# Mutating an antibody Fv against a putative gamma-glutamylcyclotransferase

The target is a putative gamma-glutamylcyclotransferase from Bacteria candidate phyla.

Target sequence: MRGPSGNSRPCSVAGDDLLFVYGTLMRGFRLHALLEGRATYLTEATTPGLLFDLGSYPAALKSATGKIRGEVYRLADPGLWRALDSAEGSQYHREQAGIEQASGGRVGAYVYWYVGPLDGAVPIPGGDYRAHAPVRSIHHR

Starting Fv, numbered sequentially along each chain: VH: EVQLQQSGAELVRAGSSVKMSCKASGYTFTYSQINWVKQRPGQGLEWIGYIQALIDYTKYNEKFKGKTTLTVDKSSSTAYMQLRSLTSEDSAVYFCARAAGPSPRRSKFYWGQGTTLTVSS VL: DIQMTQTTSSLSASLGDRVTISCRASQDISKRLNWYQQKPDGTVSLLIYYADNLQSGVPSRFSGSGSGTDYSLTISNLEQEDIATYFCQQDKSTPFTFGGGTKLEIK

Predicted starting complex, target first:
Amino acid sequence: MRGPSGNSRPCSVAGDDLLFVYGTLMRGFRLHALLEGRATYLTEATTPGLLFDLGSYPAALKSATGKIRGEVYRLADPGLWRALDSAEGSQYHREQAGIEQASGGRVGAYVYWYVGPLDGAVPIPGGDYRAHAPVRSIHHR
Amino acid sequence: EVQLQQSGAELVRAGSSVKMSCKASGYTFTYSQINWVKQRPGQGLEWIGYIQALIDYTKYNEKFKGKTTLTVDKSSSTAYMQLRSLTSEDSAVYFCARAAGPSPRRSKFYWGQGTTLTVSS
Amino acid sequence: DIQMTQTTSSLSASLGDRVTISCRASQDISKRLNWYQQKPDGTVSLLIYYADNLQSGVPSRFSGSGSGTDYSLTISNLEQEDIATYFCQQDKSTPFTFGGGTKLEIK
Repeated sequence: MRGPSGNSRPCSVAGDDLLFVYGTLMRGFRLHALLEGRATYLTEATTPGLLFDLGSYPAALKSATGKIRGEVYRLADPGLWRALDSAEGSQYHREQAGIEQASGGRVGAYVYWYVGPLDGAVPIPGGDYRAHAPVRSIHHR
Repeated sequence: EVQLQQSGAELVRAGSSVKMSCKASGYTFTYSQINWVKQRPGQGLEWIGYIQALIDYTKYNEKFKGKTTLTVDKSSSTAYMQLRSLTSEDSAVYFCARAAGPSPRRSKFYWGQGTTLTVSS
Repeated sequence: DIQMTQTTSSLSASLGDRVTISCRASQDISKRLNWYQQKPDGTVSLLIYYADNLQSGVPSRFSGSGSGTDYSLTISNLEQEDIATYFCQQDKSTPFTFGGGTKLEIK
């Protein structure tokens, strides 16, 4: 068996150039400028996981429970990965995850998962950073 | 107030395994990143790895991969480190240290008292 | 891997002195630098985090400074209880690494 015909699954197609963002990299937030001109917005999407507010930006923790809302981008510039990795630091780990697209179907996309401490963090039960911090984040650019 | 209580000193034979514990008290254990550090007598400190307690995510110093396994028991707020295939090079004091802080840029470490491991031939 | 260097392995000073312990990183660590005190009985405690933030409960005679690759710990008005070994440690990237330590003695 080998071809995609009859055996294709839409739910976890890895895209080496796809990035799922859920916080300050989203449209209208202060770090979105890092993506402008270097990545193309594709769709709104969700992925399983737990979302927390760390005060100035969110933390997504990989989990089979919970749901995180965000946006999928295709990166045009492979060098952007190095810039993003540097900006996120040691408390974030970049790894692919299954992403449910608002446009339908599933894709694989990279996510910056938080792996540091959560002391003082505020849970975001709905997994929706935009709804959680709509005004404050827009003005921090 | 955060406290880390480590298990008592161990004397074990070369070739065997040991599992030591680090019990946390104070605030929410599952929000913790628990780090483990090795110190041989008269020597410096060497980072072994950490485990993020909420999601059981582990990161190991490459030097200690295969030697160590980090786990947590959330119900007892206890972190564990297992060392296997023990040799005299594993004789050391082992510390657990909790990374905590108000933000990622300002993480702080709180240390346990250390567990002394002596490996005999 | 980021190497952390404390070139002074031991230091003798008198009570009341001001001492400075240096720590150099092999690359920029963006102030992700902590200082620890290890007492003679082996106990380790945090003094300074993020290069210059004093941990709660630590005497104000301790201070940290630096940026980029060069950092220092200063102890003013040295006291007998400050006999200890002092380690710097970076948490910018894994593996987290420590300096070799500076043993402080009162002469």

Every structure and outcome here is a computational prediction, and none has been tested at the bench.

## 1. VH p.Gln33Met

VH Gln33, in CDR-H1, hydrogen-bonds to the backbone of target Val115 and rests against target Gly116 and Pro117. With methionine here, the mutant scores below the parent, our starting Fv.

Methionine keeps the packing but loses the hydrogen bond, and the bond from VH Ser107 to target Gln91 also goes. This exposed target backbone probably needs a polar partner, which a thioether supplies poorly.

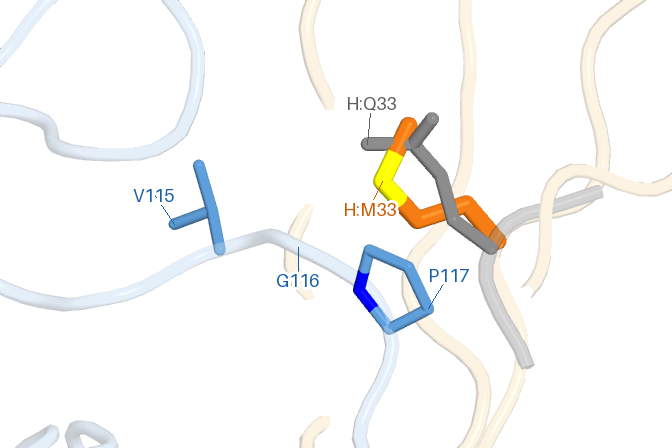
VH p.Gln33Met beside target Val115, Gly116 and Pro117, with the old side chain gray, the new one orange and target residues blue. Only one of the repeated predictions is pictured each time, with dashes for its possible hydrogen bonds; the discussion ignores those that don't recur across predictions.

## 2. VH p.Tyr57Phe and VH p.Arg98Gly

VH Tyr57, in CDR-H2, lies against target His93 and Val115, while VH Arg98, in CDR-H3, forms a salt bridge with target Asp119. The predicted effect is strongly negative.

The Fv can no longer be placed reliably on the target. Glycine removes a charge and may loosen the loop, but its effect cannot be separated from that of the missing tyrosine hydroxyl.

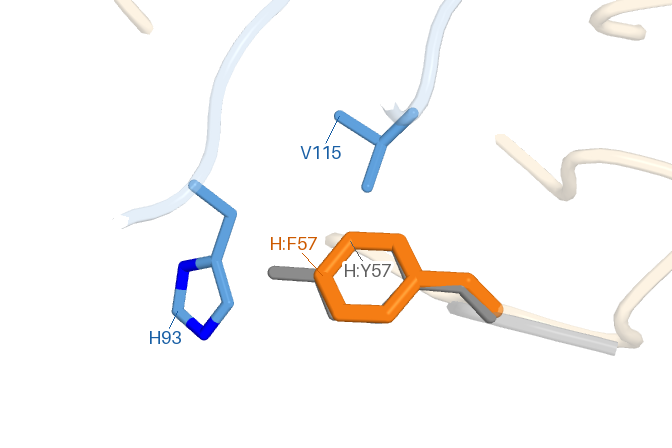
VH p.Tyr57Phe with target His93 and Val115.

## 3. VH p.Tyr57Val and VL p.Thr94Leu

The ring touching target His93 and Val115 becomes valine, alongside a change at VL Thr94, a CDR-L3 residue with no stable target contact. This mutant scores far below the parent.

No dependable binding mode emerges. A short, branched valine probably cannot cover the surface the ring does, although the VL mutation may contribute.

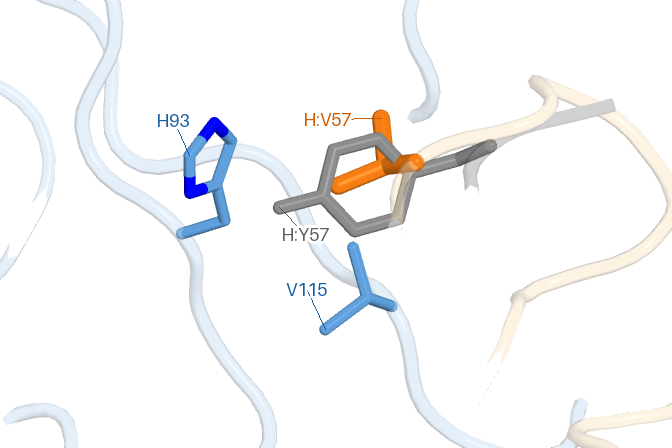
VH p.Tyr57Val with target His93 and Val115.

## 4. VH p.Ile55Tyr

VH Ile55, in CDR-H2, makes a hydrophobic contact with Leu61 on a target strand. Tyrosine is predicted to be very harmful.

This mutation alone leaves the complex too uncertain to inspect. My inference is that a long ring with a polar tip fits badly where a compact aliphatic side chain sits comfortably.

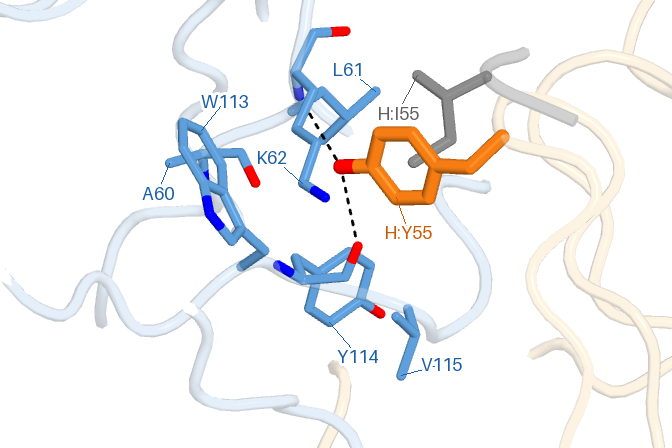
VH p.Ile55Tyr near target Leu61, Lys62, Trp113 and Val115.

## 5. VH p.Gln52Leu and VH p.Pro102Ala

VH Gln52, in CDR-H2, touches target Val115 and hydrogen-bonds to the backbone of target Gly116. VH Pro102, in CDR-H3, only grazes target Leu54 and Asp119. The pair is predicted to be harmless but no improvement, so the parent stays.

VH Leu52 keeps the packing without the hydrogen bond, and VH Ser107 loses its bond to target Gln91. Meanwhile, VH Ala102 settles against target Leu54 and Leu118 and bonds through its backbone to target Tyr114, and VL Lys92 bonds to the backbone of target Ser86. Gains and losses plausibly cancel.

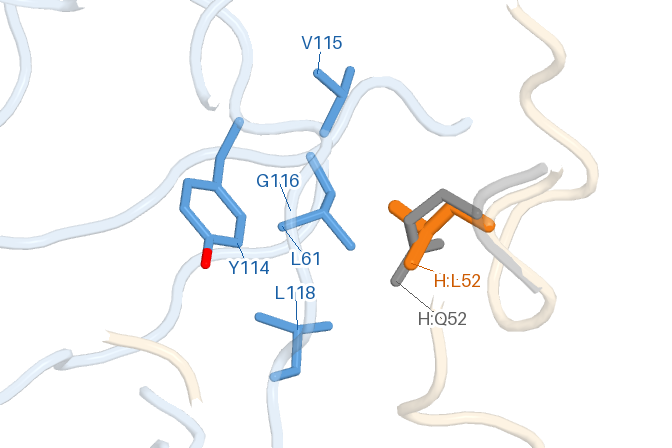
VH p.Gln52Leu near target Leu61, Val115 and Gly116.

## 6. VL p.Phe96Asp

VL Phe96, in CDR-L3, just brushes target Ser90. The aspartate mutant scores about level with the parent and is not kept.

Aspartate makes no stable target contact. Tolerance of such a different side chain suggests that this position contributes little in this parent.

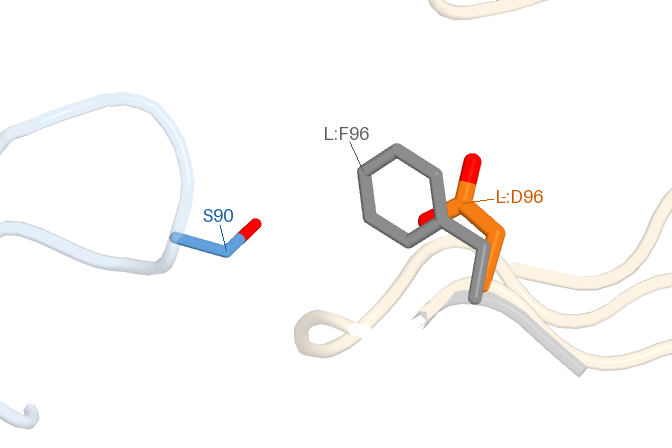
VL p.Phe96Asp with target Ser90.

## 7. VH p.Gln52Val and VL p.Ser93His

VH Gln52 engages target Val115 and the Gly116 backbone, whereas VL Ser93, in CDR-L3, hardly reaches target Ser90. Together these mutations are expected to reduce affinity.

Valine retains the packing but not the hydrogen bond, and histidine only skims target Ser86, Gly89 and Ser90. VL Lys92 again gains a bond to target Ser86, but VH Tyr31 leaves target Phe52. Losing the glutamine amide may cost more here than in mutant 5 because no new CDR-H3 packing offsets it.

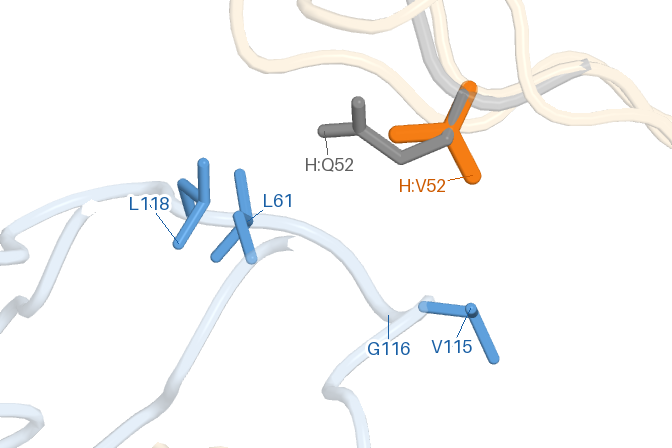
VH p.Gln52Val near target Leu61, Val115, Gly116 and Leu118.

## 8. VH p.Tyr31Met and VH p.Tyr57Val

VH Tyr31, in CDR-H1, sits on target Phe52 and Leu118 and shares a backbone-to-backbone hydrogen bond with the latter. VH Tyr57 covers target His93 and Val115. Replacing both has a large negative predicted effect.

There is no trustworthy complex to examine. The valine shared with mutant 3 is a likely cause, though neither mutant isolates it.

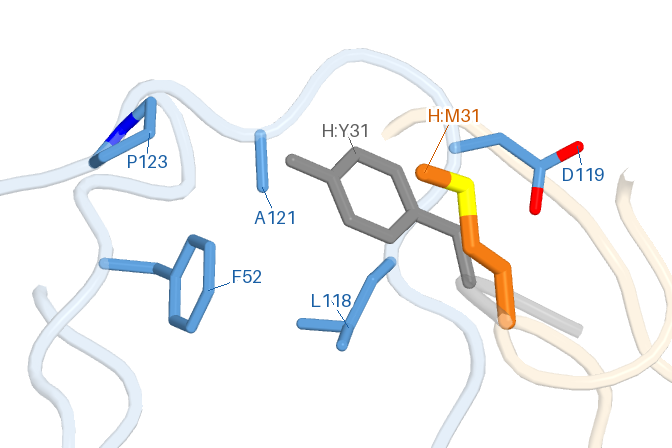
VH p.Tyr31Met near target Phe52, Leu118 and Pro123.

## 9. VH p.Tyr27Leu

VH Tyr27 belongs to CDR-H1 and has no persistent contact with the target. Leucine is predicted to be helpful, and this mutant becomes the parent.

Leucine makes no steady contact either, but VH Tyr57 gains a hydrogen bond to target His93. The effect is presumably indirect, perhaps through the way the loops settle; the contacts do not reveal how.

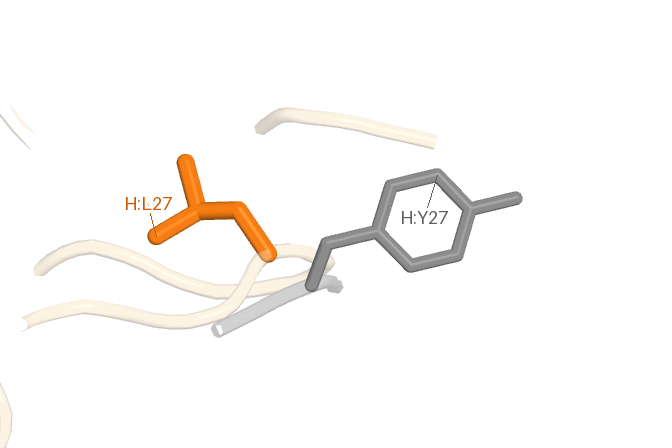
VH p.Tyr27Leu, with no target residue close enough to draw.

## 10. VH p.Tyr31Phe

In the new parent, VH Tyr31 leans on target Leu118, and their backbones hydrogen-bond. Removing its hydroxyl is expected to reduce affinity.

Phenylalanine preserves both interactions, so the contacts leave this result unexplained.

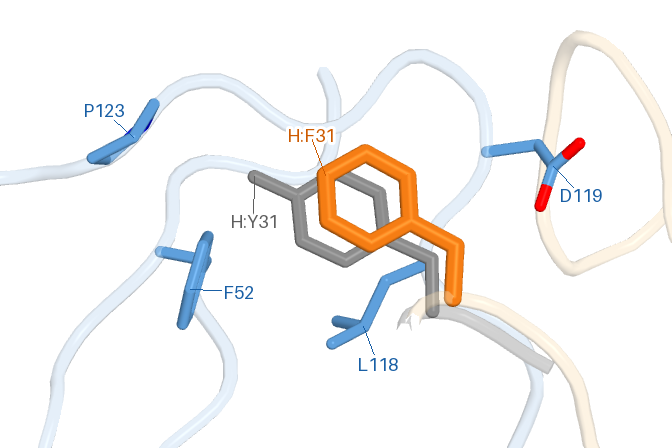
VH p.Tyr31Phe near target Phe52, Leu118, Asp119 and Pro123.

## 11. VH p.Gln33Met and VH p.Ala99Tyr

VH Gln33 bonds to the backbone of target Val115 and touches target Gly116, while VH Ala99, in CDR-H3, meets target Pro117. The mutant scores below the parent.

Both new side chains contact target Pro117, but the glutamine's bond is gone. So are the bonds from VH Gln52 to target Gly116 and VH Tyr57 to target His93, and the contact of VH Tyr50 with target Val115. Methionine probably costs what it does in mutant 1, and the bulky tyrosine may displace its neighbors.

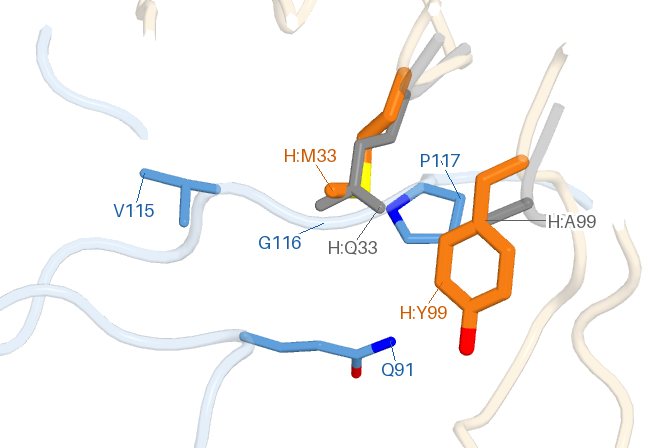
VH p.Gln33Met and VH p.Ala99Tyr with target Gln91, Val115, Gly116 and Pro117.

## 12. VH p.Gln33Tyr and VH p.Tyr57Lys

Both original residues combine packing with hydrogen bonding, VH Gln33 bonding to the target Val115 backbone and VH Tyr57 to target His93. The substitutions are predicted to be severely harmful.

The Fv's position becomes uncertain. Tyrosine may be too large for the glutamine's place, and flexible lysine is probably a poor substitute for a flat ring.

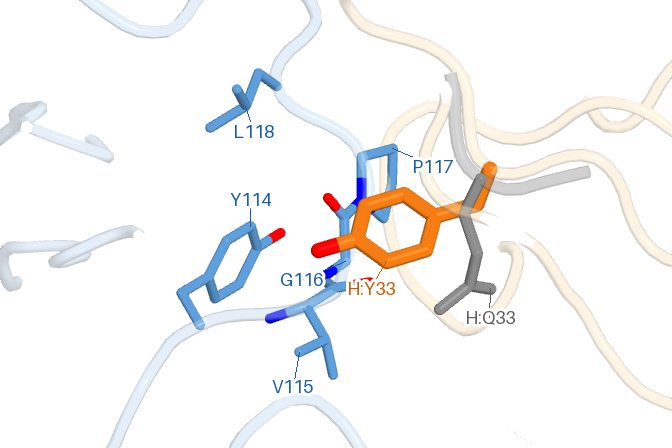
VH p.Gln33Tyr, with the mutant laid onto the parent's pose, near target Tyr114 through Leu118.

## 13. VH p.Tyr50Trp and VH p.Arg98Lys

VH Tyr50, in CDR-H2, contacts target Val115, and VH Arg98 pairs with target Asp119. The predicted effect is neutral, and the parent is retained.

Lysine maintains the salt bridge, suggesting that either positive side chain can serve. Tryptophan only grazes target Ser90 and Val115. VH Tyr57 loses its bond to target His93 and VH Ala99 its contact with target Pro117, with no evident net cost.

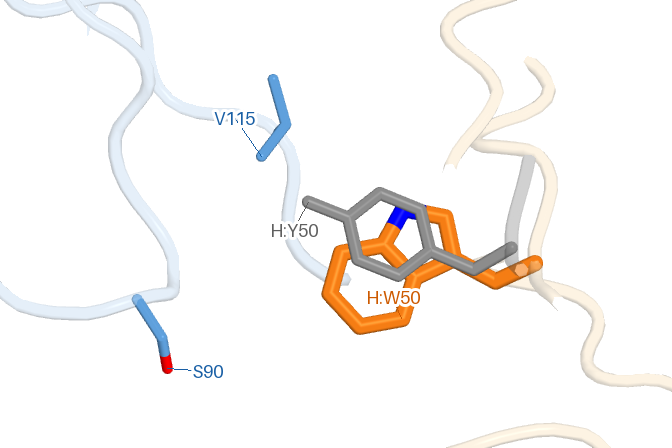
VH p.Tyr50Trp with target Ser90 and Val115.

## 14. VH p.Leu54Phe and VH p.Tyr57Arg

VH Leu54, in CDR-H2, nestles against target Phe52 and Leu61, and VH Tyr57 engages target His93 and Val115. This mutant scores far below the parent.

No reliable arrangement is predicted. As with valine and lysine, arginine takes the aromatic ring from VH position 57, though a rigid phenylalanine could also crowd the hydrophobic patch.

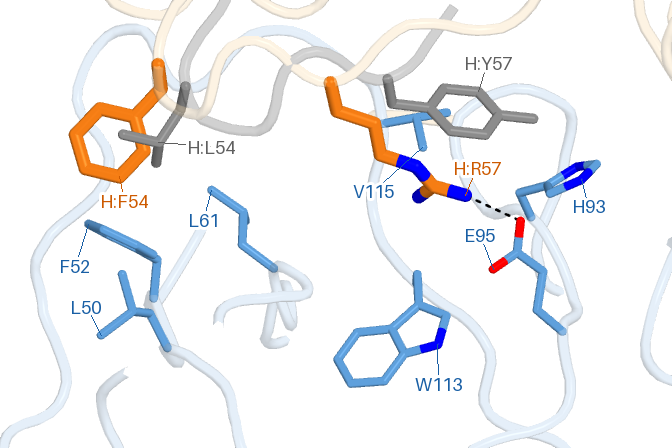
VH p.Leu54Phe and VH p.Tyr57Arg near target Phe52, Leu61, His93 and Val115.

## 15. VH p.Leu54Met and VL p.Gln55Glu

VH Leu54 touches target Phe52 and Leu61, while VL Gln55, in CDR-L2, has no lasting target contact. The pair is expected to enhance affinity, and both mutations pass into the new parent.

Methionine keeps the leucine's contacts and also reaches target Leu118; glutamate makes no stable contact. The longer, flexible side chain probably fills the hydrophobic patch better, but I cannot exclude an effect of the added charge.

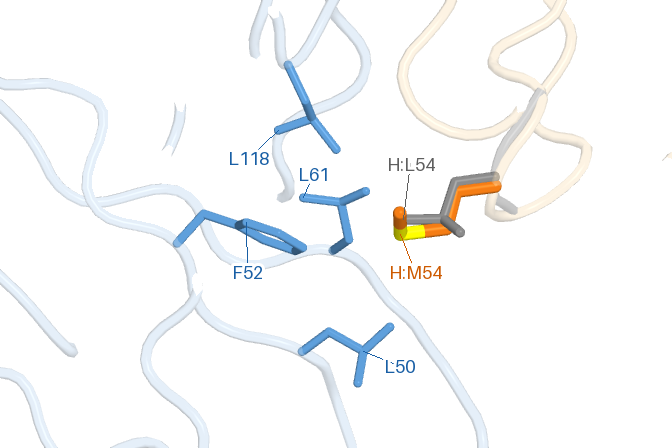
VH p.Leu54Met with target Leu50, Phe52, Leu61 and Leu118.

## 16. VH p.Tyr57His and VH p.Arg105Lys

VH Tyr57 lies on target His93 and Val115 and bonds to the former. VH Arg105, in CDR-H3, rests against the target's own Tyr57 and bonds to the backbones of target Ala87 and Glu88. The predicted effect is negative.

Histidine preserves the packing without the hydrogen bond, and lysine holds none of the arginine's contacts. A smaller ring may suffice to keep the Fv in place, while an amine probably cannot span the backbone as a guanidinium does. Either loss could matter.

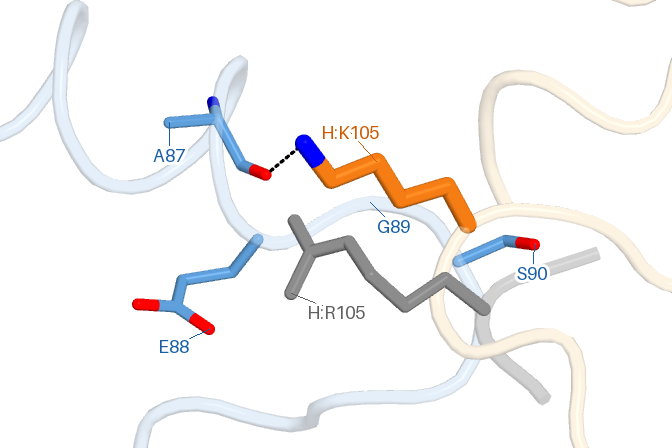
VH p.Arg105Lys, with the parent laid onto the mutant's pose, near target Ala87, Glu88, Gly89 and Ser90.

## 17. VH p.Pro102Leu and VL p.Asp91Lys

In this parent VH Pro102 makes no consistent target contact, and VL Asp91, in CDR-L3, bonds through its backbone to target Ser90. The mutant scores above the parent and is kept.

VH Leu102 tucks against target Leu54, Leu118, Gly120 and Ala121, and its backbone bonds to target Tyr57. VL Lys91 retains the backbone bond despite the charge reversal. Replacing proline frees a backbone NH, and leucine adds hydrophobic surface. That is the likelier explanation, echoing the alanine in mutant 5, although neither mutation is tested alone.

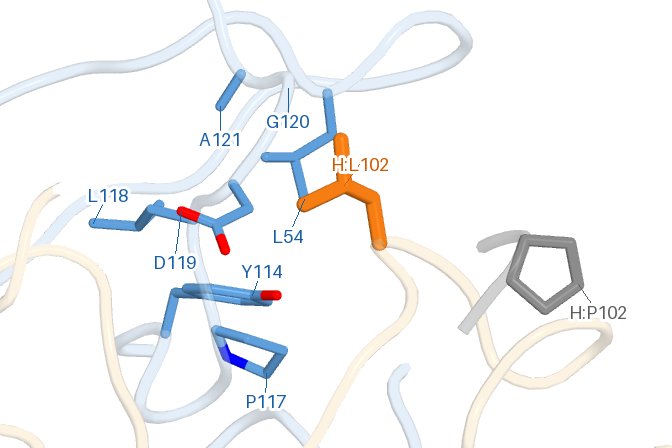
VH p.Pro102Leu, with the parent laid onto the mutant's pose, near target Leu54, Leu118, Gly120 and Ala121.

## The resulting Fv and what this target wants

Mutant 17 is the best design and scores far above the starting Fv, with a confidently predicted interface. It carries VH p.Tyr27Leu, p.Leu54Met and p.Pro102Leu, plus VL p.Gln55Glu and p.Asp91Lys.

Final Fv: VH: EVQLQQSGAELVRAGSSVKMSCKASGLTFTYSQINWVKQRPGQGLEWIGYIQAMIDYTKYNEKFKGKTTLTVDKSSSTAYMQLRSLTSEDSAVYFCARAAGLSPRRSKFYWGQGTTLTVSS VL: DIQMTQTTSSLSASLGDRVTISCRASQDISKRLNWYQQKPDGTVSLLIYYADNLESGVPSRFSGSGSGTDYSLTISNLEQEDIATYFCQQKKSTPFTFGGGTKLEIK

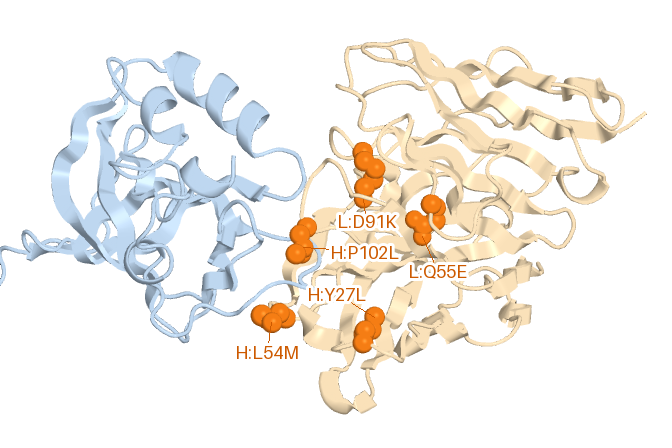
The final complex, with the target pale blue, the Fv pale orange and side chains that differ from the start as orange spheres.

The predictions favor an interface carried by VH, with aliphatic side chains on the target's hydrophobic surface. VH Met54 covers target Leu50, Phe52, Leu61 and Leu118, VH Ile55 meets target Leu61, and VH Leu102 reaches target Leu54 and the loop around Leu118.

Along that loop, they favor glutamines at VH 33 and 52 to bond with the backbone of target Val115 and Gly116, and a positive charge at VH 98 opposite target Asp119. Tyrosine is preferred at VH 31, against target Phe52 and Leu118, and at VH 57, against target His93 and Val115. Leucine at VH 27 appears to help indirectly. VL contributes modestly around target Ser90, and the contacts of VH Arg105 do not persist in the final complex.

The predictions argue against tyrosine at VH 55, methionine at VH 33 and phenylalanine at VH 31, each unfavorable alone. They also caution against replacing VH Tyr57: every mutant that does so scores below its parent, although each carries a second mutation.